# Mutations in a minibinder against a CRM domain-containing protein

The target is a CRM domain-containing protein from an endosymbiont of Galathealinum brachiosum.

Target sequence: MPLSKPQMKHLVSLTHNLKAVIMIGQNGLTENILKELEIALDFHELVKIKIASGDKGTLNQIIEQLIHKTSAEKVKAIGKTLTLFRRNTQKPKIDLPKR

Starting binder sequence: NEDEPTEEEDLEMRKEFVALAYEFGELERQMERRGLKGLAPLFDEAEDIMDEVRNLLQNNKNARRTLERFRAIVAEARAKVAAQ

A model of the two together, with the target as the first chain:
């Protein structure tokens, strides 16, 4: 179920206080990075990722891969920082405002 | 080899790393909001250890000892923030 505008606004407000737990370096999106990202999404739902790519095209490709492979929603993408959200319906973590 | 983690141990180490990294981020935010500047050197050291764990895990290297160090310094940070 897609996020409503109030829900997205709430998630955006939370991104300022997140530490980037996932870092993607020169080797791009690896299996190990994806494994750790899946853990973070399952346990915390809202995850900040730092992507140290060399150019905008590579950055955009990595963002598309991340969204596709995790089925997460993009909350914010600014500079080399991406924040993703994926609801854990079995163990919800973040209180979302009503739709 | 004997010191290589099993797949289950590797997964558990990655789960613990993620949990510690999130807690560390929250403690860092508390330190900054409350102006606990005397703790900055501790938090700088913790960040260096965190980066080392991340690098070991990303390269499929045994992170067990370094993760223990990270766990310990996060516990120290937790205690010092609470004591303020």
């Amino acid at each position: 179920m897609p996020l409503s505008k109030p829900q997205m606004k709430h998630l955006v407000s939370l991104t300022h206080n997140l530490k980037a737990v996932i870092m993607i370096g020169q080797n791009g999106l690896t299996e190990n990075i994806l494994k750790e990202l899946e853990i973070a999404l399952d346990f915390h739902e809202l995850v900040k990722i730092k992507i140290a790519s060399g150019d905008k095209g590579t950055l955009n490709q990595i963002i598309e891969q991340l969204i596709h492979k995790t089925s997460a929603e993009k909350v914010k993408a600014i500079g080399k920082t991406l924040t993703l959200f994926r609801r854990n319906t079995q163990k919800p973590k973040i209180d979302l405002p009503k739709r | 080899n004997e010191d290589e983690p099993t797949e289950e141990e590797d997964l558990e180490m990655r789960k613990e790393f993620v949990a510690l990294a999130y807690e560390f981020g929250e403690l860092e935010r508390q330190m900054e909001r409350r102006g606990l500047k005397g703790l900055a050197p501790l938090f700088d050291e913790a960040e260096d250890i965190m980066d080392e764990v991340r690098n070991l895990l990303q390269n499929n290297k045994n992170a067990r000892r370094t993760l223990e160090r990270f766990r310990a310094i996060v516990a120290e940070a937790r205690a010092k923030v609470a004591a303020q």

All structures and outcomes here are computed rather than measured, with each effect judged by comparing predicted interfaces.

## Design 1: Arg14Glu

Arg14Glu, in the binder's first helix, is predicted to weaken binding. Arg14 forms a salt bridge with target Glu36, hydrogen-bonds to target Asn32 and lies against target Lys35 despite their shared charge. Glutamate keeps only the contact with Glu36, where attraction probably turns into repulsion. The salt bridge from binder Asp10 to Lys35 also disappears. The starting design remains the parent sequence, the one on which the next mutation is made.

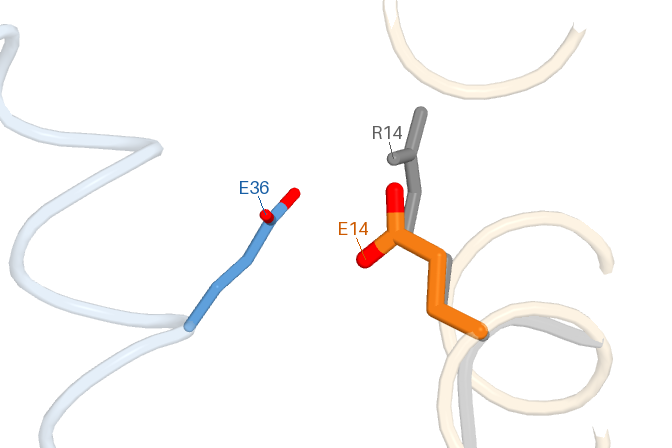
Arg14Glu beside target Glu36, with the old binder laid onto the new pose, the old side chain in gray, the new one in orange and the target residue in blue. Throughout, dashed lines are the polar contacts of just the one model drawn; the text counts only contacts that most of the models share.

## Design 2: Tyr22Asn

With Tyr22Asn, also in the first helix, the design comes out far behind in the prediction. The tyrosine rests against target Val21 and His44 and hydrogen-bonds to the backbone of target Leu46. Asparagine only grazes target Asn17, Leu18 and Lys19, and binder Arg14 loses its hold on target Asn32. A small amide can form hydrogen bonds, but apparently cannot replace the ring's reach and surface.

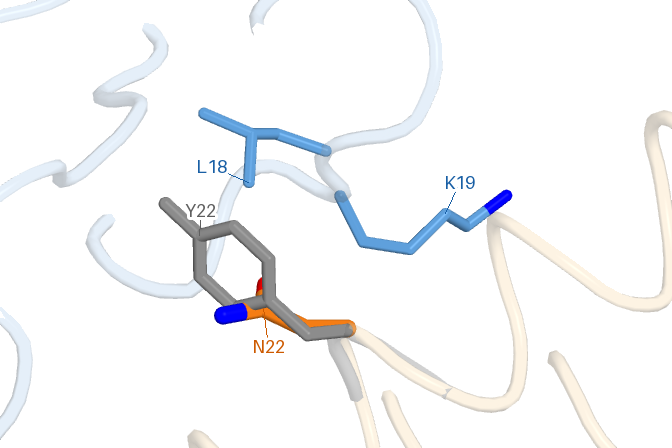
Tyr22Asn near target Leu18 and Lys19, with the old binder overlaid on the new pose.

## Design 3: Asn60Ser

Asn60Ser, in the loop after the binder's second helix, is predicted to strengthen binding. Both residues hydrogen-bond to target Asn32, while nearby binder Leu57 gains contact with target Glu36. The smaller serine may let this end of the helix settle closer without giving up the bond. Ser60 becomes part of the parent sequence.

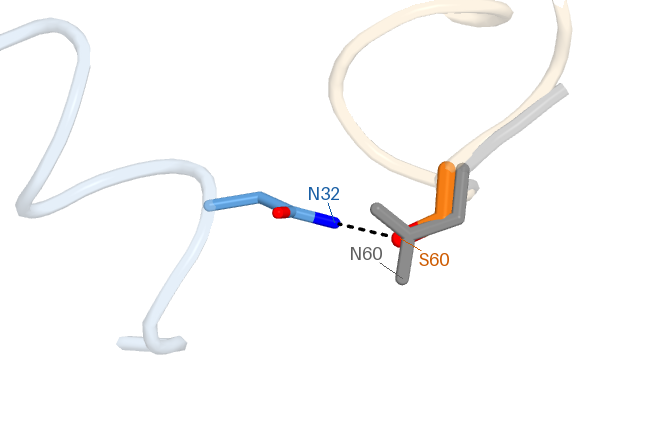
Asn60Ser next to target Asn32.

## Design 4: Arg29Gln

Arg29Gln leaves the prediction about where it was. In the parent sequence, this first-helix arginine touches target Asn17 and hydrogen-bonds to its backbone. Glutamine keeps the contact without the bond, which suggests that the bond contributes little. The parent sequence retains Arg29.

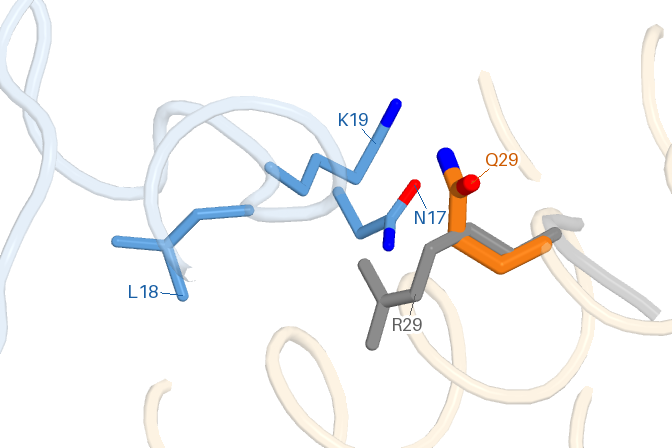
Arg29Gln with target Asn17, Leu18 and Lys19.

## Design 5: Tyr22Asn

Tyr22Asn, now made alongside Ser60, leaves the design far less likely to bind, by the model. The contacts with target Val21, His44 and Leu46 again give way to a faint brush with the loop from Asn17 to Lys19. Binder Leu11 and Lys15 pick up target Phe43, while binder Arg14 loses contacts with target Asn32 and Lys35. This rearrangement suggests that tyrosine helps position the whole first helix.

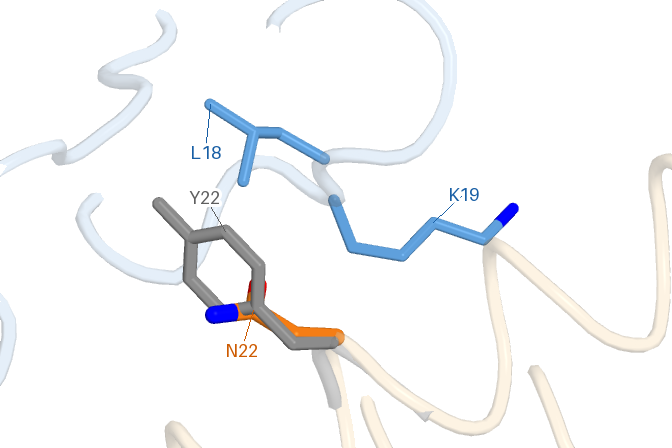
Tyr22Asn in the Ser60 binder near target Leu18 and Lys19, with the old binder superimposed on the new pose.

## Design 6: Ser60Asp

Ser60Asp comes out behind the parent sequence in the prediction. Aspartate trades the hydrogen bond to target Asn32 for a salt bridge with target Lys35. Among other losses, binder Leu57 no longer leans on target Glu36. Charged groups pay a price for shedding water, so a new salt bridge need not outweigh the contacts it displaces. Serine stays.

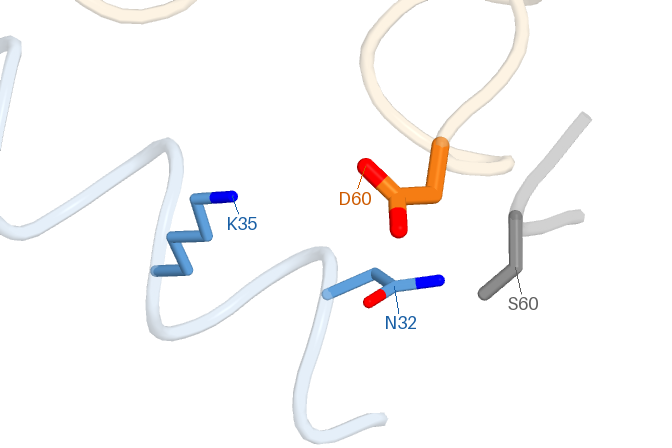
Ser60Asp with target Asn32 and Lys35.

## Design 7: Leu57Phe

Leu57Phe, in the second helix, is predicted to weaken binding greatly. Leucine sits against target Glu36, and its backbone hydrogen-bonds to target Asn32. Phenylalanine loses that bond and scarcely meets Glu36, and binder Arg14 also loses its bond to Asn32. The rigid ring probably fits poorly here, showing how a side chain can disturb even a contact made by the backbone.

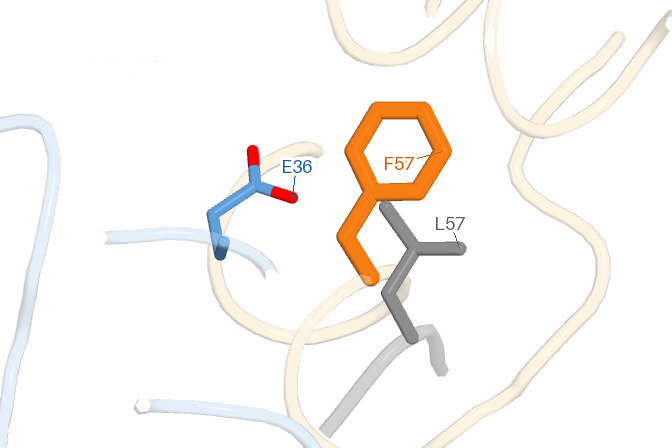
Leu57Phe beside target Glu36.

## Design 8: Ala21Gln

Ala21Gln, in the first helix, comes out ahead in the prediction. Both side chains touch target Val21. Elsewhere, binder Lys15 gains contact with target Phe43, while binder Arg54 loses its hydrogen bond to the Val21 backbone and binder Leu57 parts from target Glu36. The longer glutamine may cover the valine more fully, although these mixed changes do not clearly explain the gain. The parent sequence now carries Gln21 and Ser60.

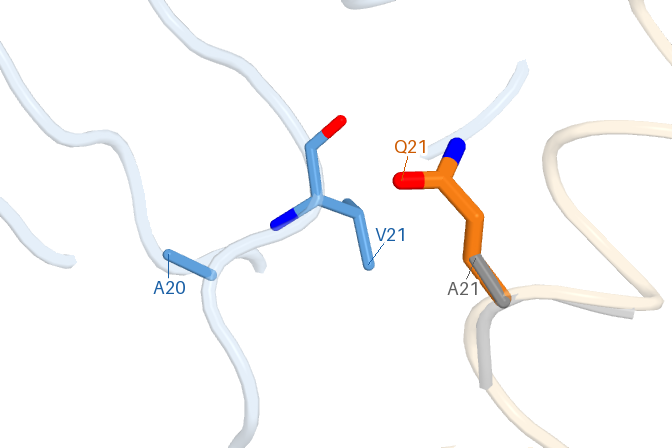
Ala21Gln with target Ala20 and Val21.

## Design 9: Phe17His

By the model, Phe17His makes the design about as likely to bind as before. Either ring at this first-helix position only skims target Glu36, so there is seemingly little to gain or lose. Phe17 is retained.

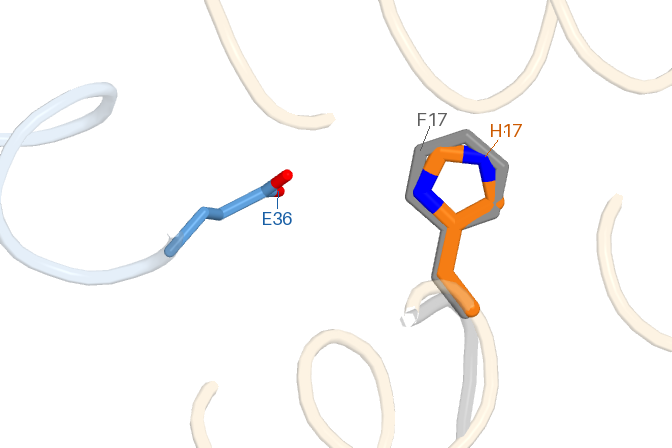
Phe17His near target Glu36.

## Design 10: Tyr22Asp

The Tyr22Asp design falls far behind in the prediction. The model cannot place this binder on the target reliably, so no new contacts can be described. Like asparagine, aspartate is presumably too short to cover target Val21 and His44 and reach the Leu46 backbone, and it also brings a charge to a partly nonpolar site.

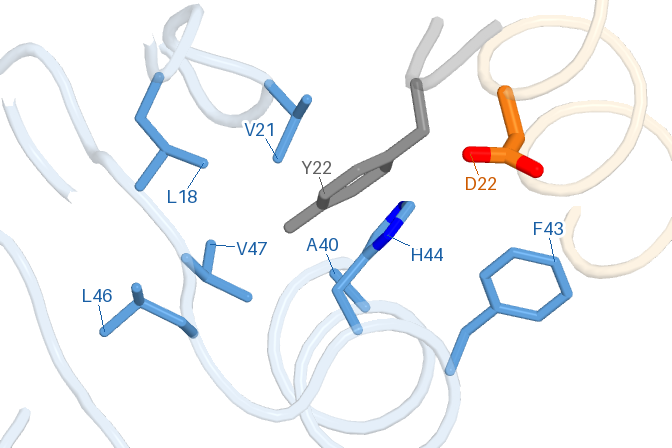
Tyr22Asp with target residues including Val21, His44 and Leu46.

## Design 11: Ser60Thr

Ser60Thr leaves predicted binding essentially unchanged. Threonine also has a hydroxyl on a short side chain, and the hydrogen bond to target Asn32 persists. Its extra methyl group seems tolerated in this loop but brings no advantage, so the parent sequence keeps serine.

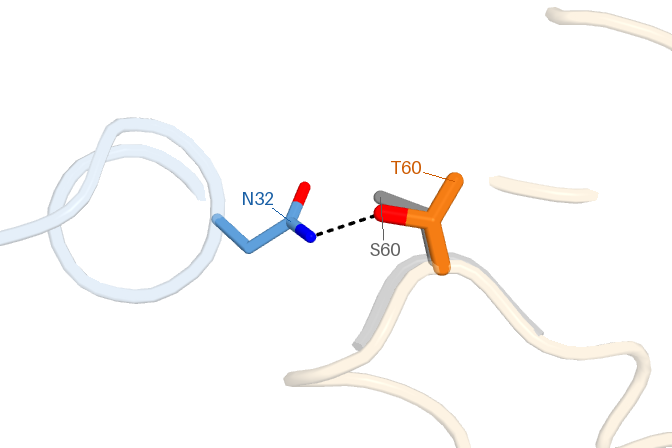
Ser60Thr next to target Asn32.

## Design 12: Leu11Gly

Leu11Gly makes binding less likely, by the model. Leucine, early in the first helix, makes a hydrophobic contact with target Ile39 that glycine can hardly maintain. The lost nonpolar surface is a likely cause, and glycine's flexibility may also make the helix less stable.

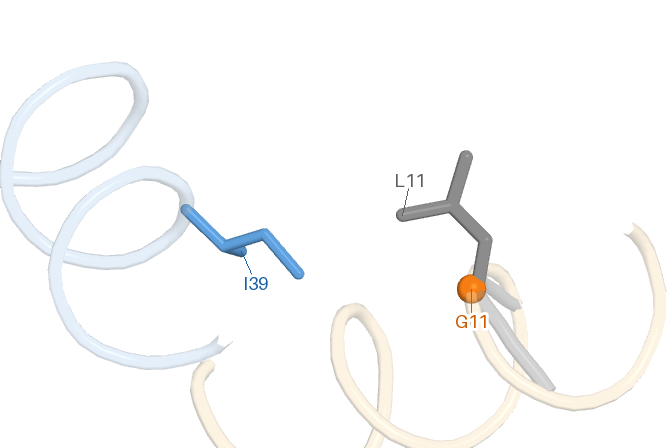
Leu11Gly beside target Ile39.

## Design 13: Gln21Arg

A large drop in predicted binding follows Gln21Arg. Arginine still touches target Val21 and adds a hydrogen bond to the backbone of target Ala20. However, target Lys19 loses its salt bridges with binder Glu28 and Glu47 and its contact with binder Phe24, pairing with binder Glu32 instead. The added positive charge may push the lysine out of its site, at a cost the new bonds do not repay.

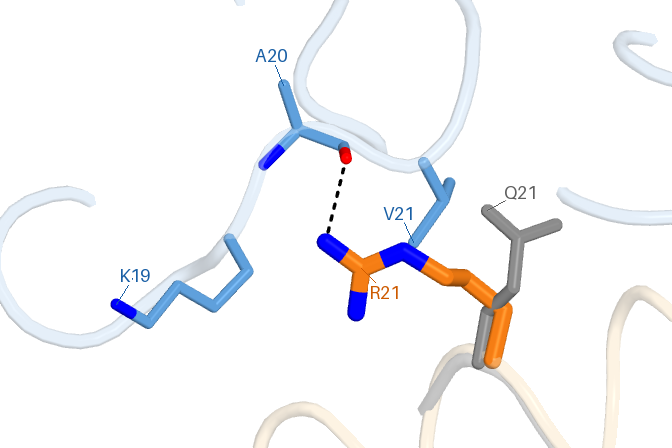
Gln21Arg with target Lys19, Ala20 and Val21.

## Design 14: Arg14His

Arg14His puts the design far behind the parent sequence in the prediction. Histidine still touches target Lys35 and Glu36 and hydrogen-bonds to the latter, but the salt bridge and the bond to target Asn32 are gone. Farther away, binder Phe24 and Met50 lose target Lys19. Being shorter and mostly neutral, histidine appears unable to do arginine's job.

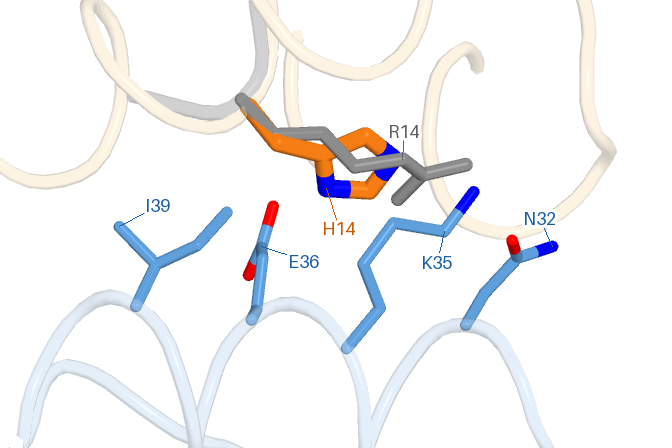
Arg14His among target Asn32, Lys35, Glu36 and Ile39.

## Design 15: Gln21Thr

With Gln21Thr, the design is much less likely to bind, by the model. Threonine touches target Val21 as glutamine does, so the contacts do not explain the result. One possibility is that its branch close to the backbone suits the helix less well than either alanine or glutamine does. Gln21 stays.

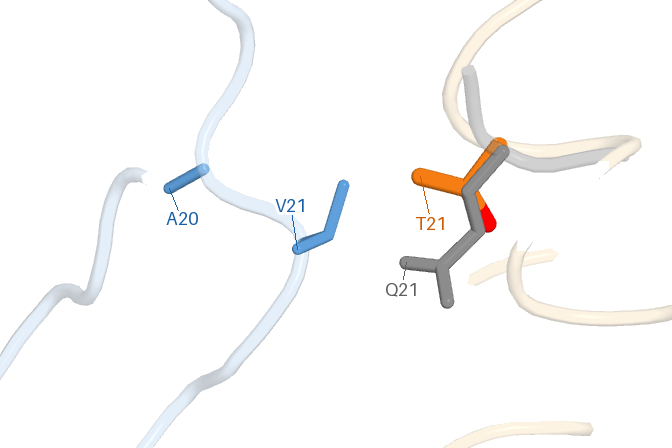
Gln21Thr near target Ala20 and Val21.

## Design 16: Arg14Leu

Arg14Leu is predicted to weaken binding sharply. Leucine lies against target Lys35, Glu36 and Ile39, but its side chain offers no polar bond to Asn32 or Glu36. The salt bridges from binder Asp10 to target Lys35 and from binder Glu47 to target Lys19 also vanish. Taken with the glutamate and histidine designs, this suggests that the position needs arginine's combination of length, charge and hydrogen bonding.

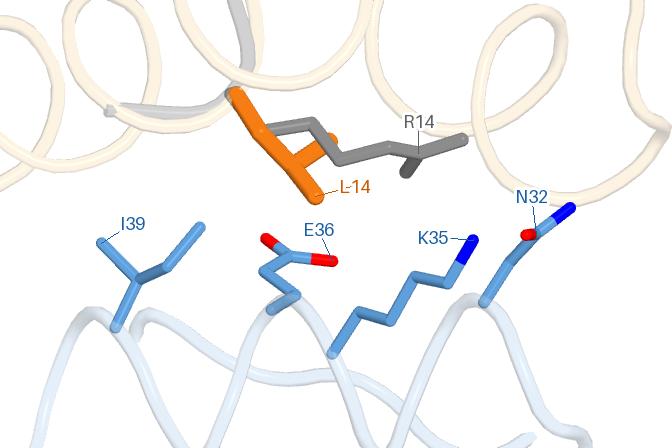
Arg14Leu among target Asn32, Lys35, Glu36 and Ile39.

## The final design: Ala21Gln + Asn60Ser

The best design is Design 8, which carries Ala21Gln + Asn60Ser. It comes out far ahead of the starting binder in the prediction, and its interface is modelled with confidence.

Final binder sequence: NEDEPTEEEDLEMRKEFVALQYEFGELERQMERRGLKGLAPLFDEAEDIMDEVRNLLQNSKNARRTLERFRAIVAEARAKVAAQ

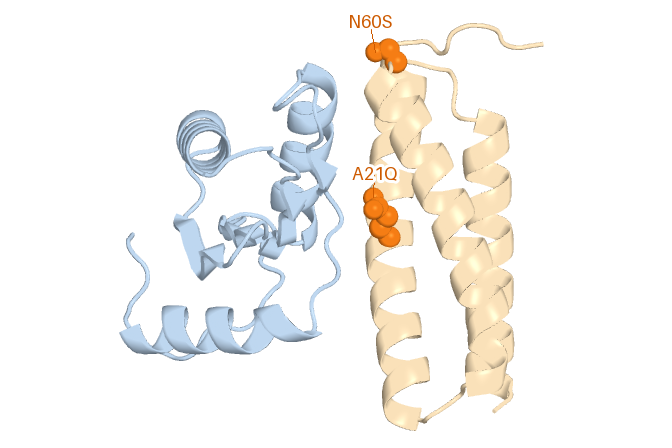
The whole final complex, with the target in pale blue, the binder in pale orange and the side chains of Ala21Gln + Asn60Ser as orange spheres.

## What this target wants from a binder

The predictions favor a first helix anchored by Arg14 and Tyr22. The arginine supplies a long, positive side chain for target Asn32 and Glu36, and the tyrosine supplies a ring for target Val21 and His44 along with a bond to the Leu46 backbone. Leucine is preferred over the alternatives tried at binder position 11, against target Ile39, and at position 57, beside target Asn32.

The predicted gains come from glutamine at binder position 21, against target Val21, and a small hydroxyl residue at position 60, bonded to target Asn32, where serine and threonine do about equally well. Keeping target Lys19 among binder Phe24, Glu28, Glu47 and Met50 also appears favorable, although those residues are not tested directly. Binder positions 17 and 29 each tolerate the mutation tried.

The predictions disfavor glutamate, histidine or leucine at binder position 14, short polar residues at 22, glycine at 11, phenylalanine at 57, arginine or threonine at 21, and aspartate at 60. A new hydrogen bond or salt bridge is best judged together with the contacts it displaces.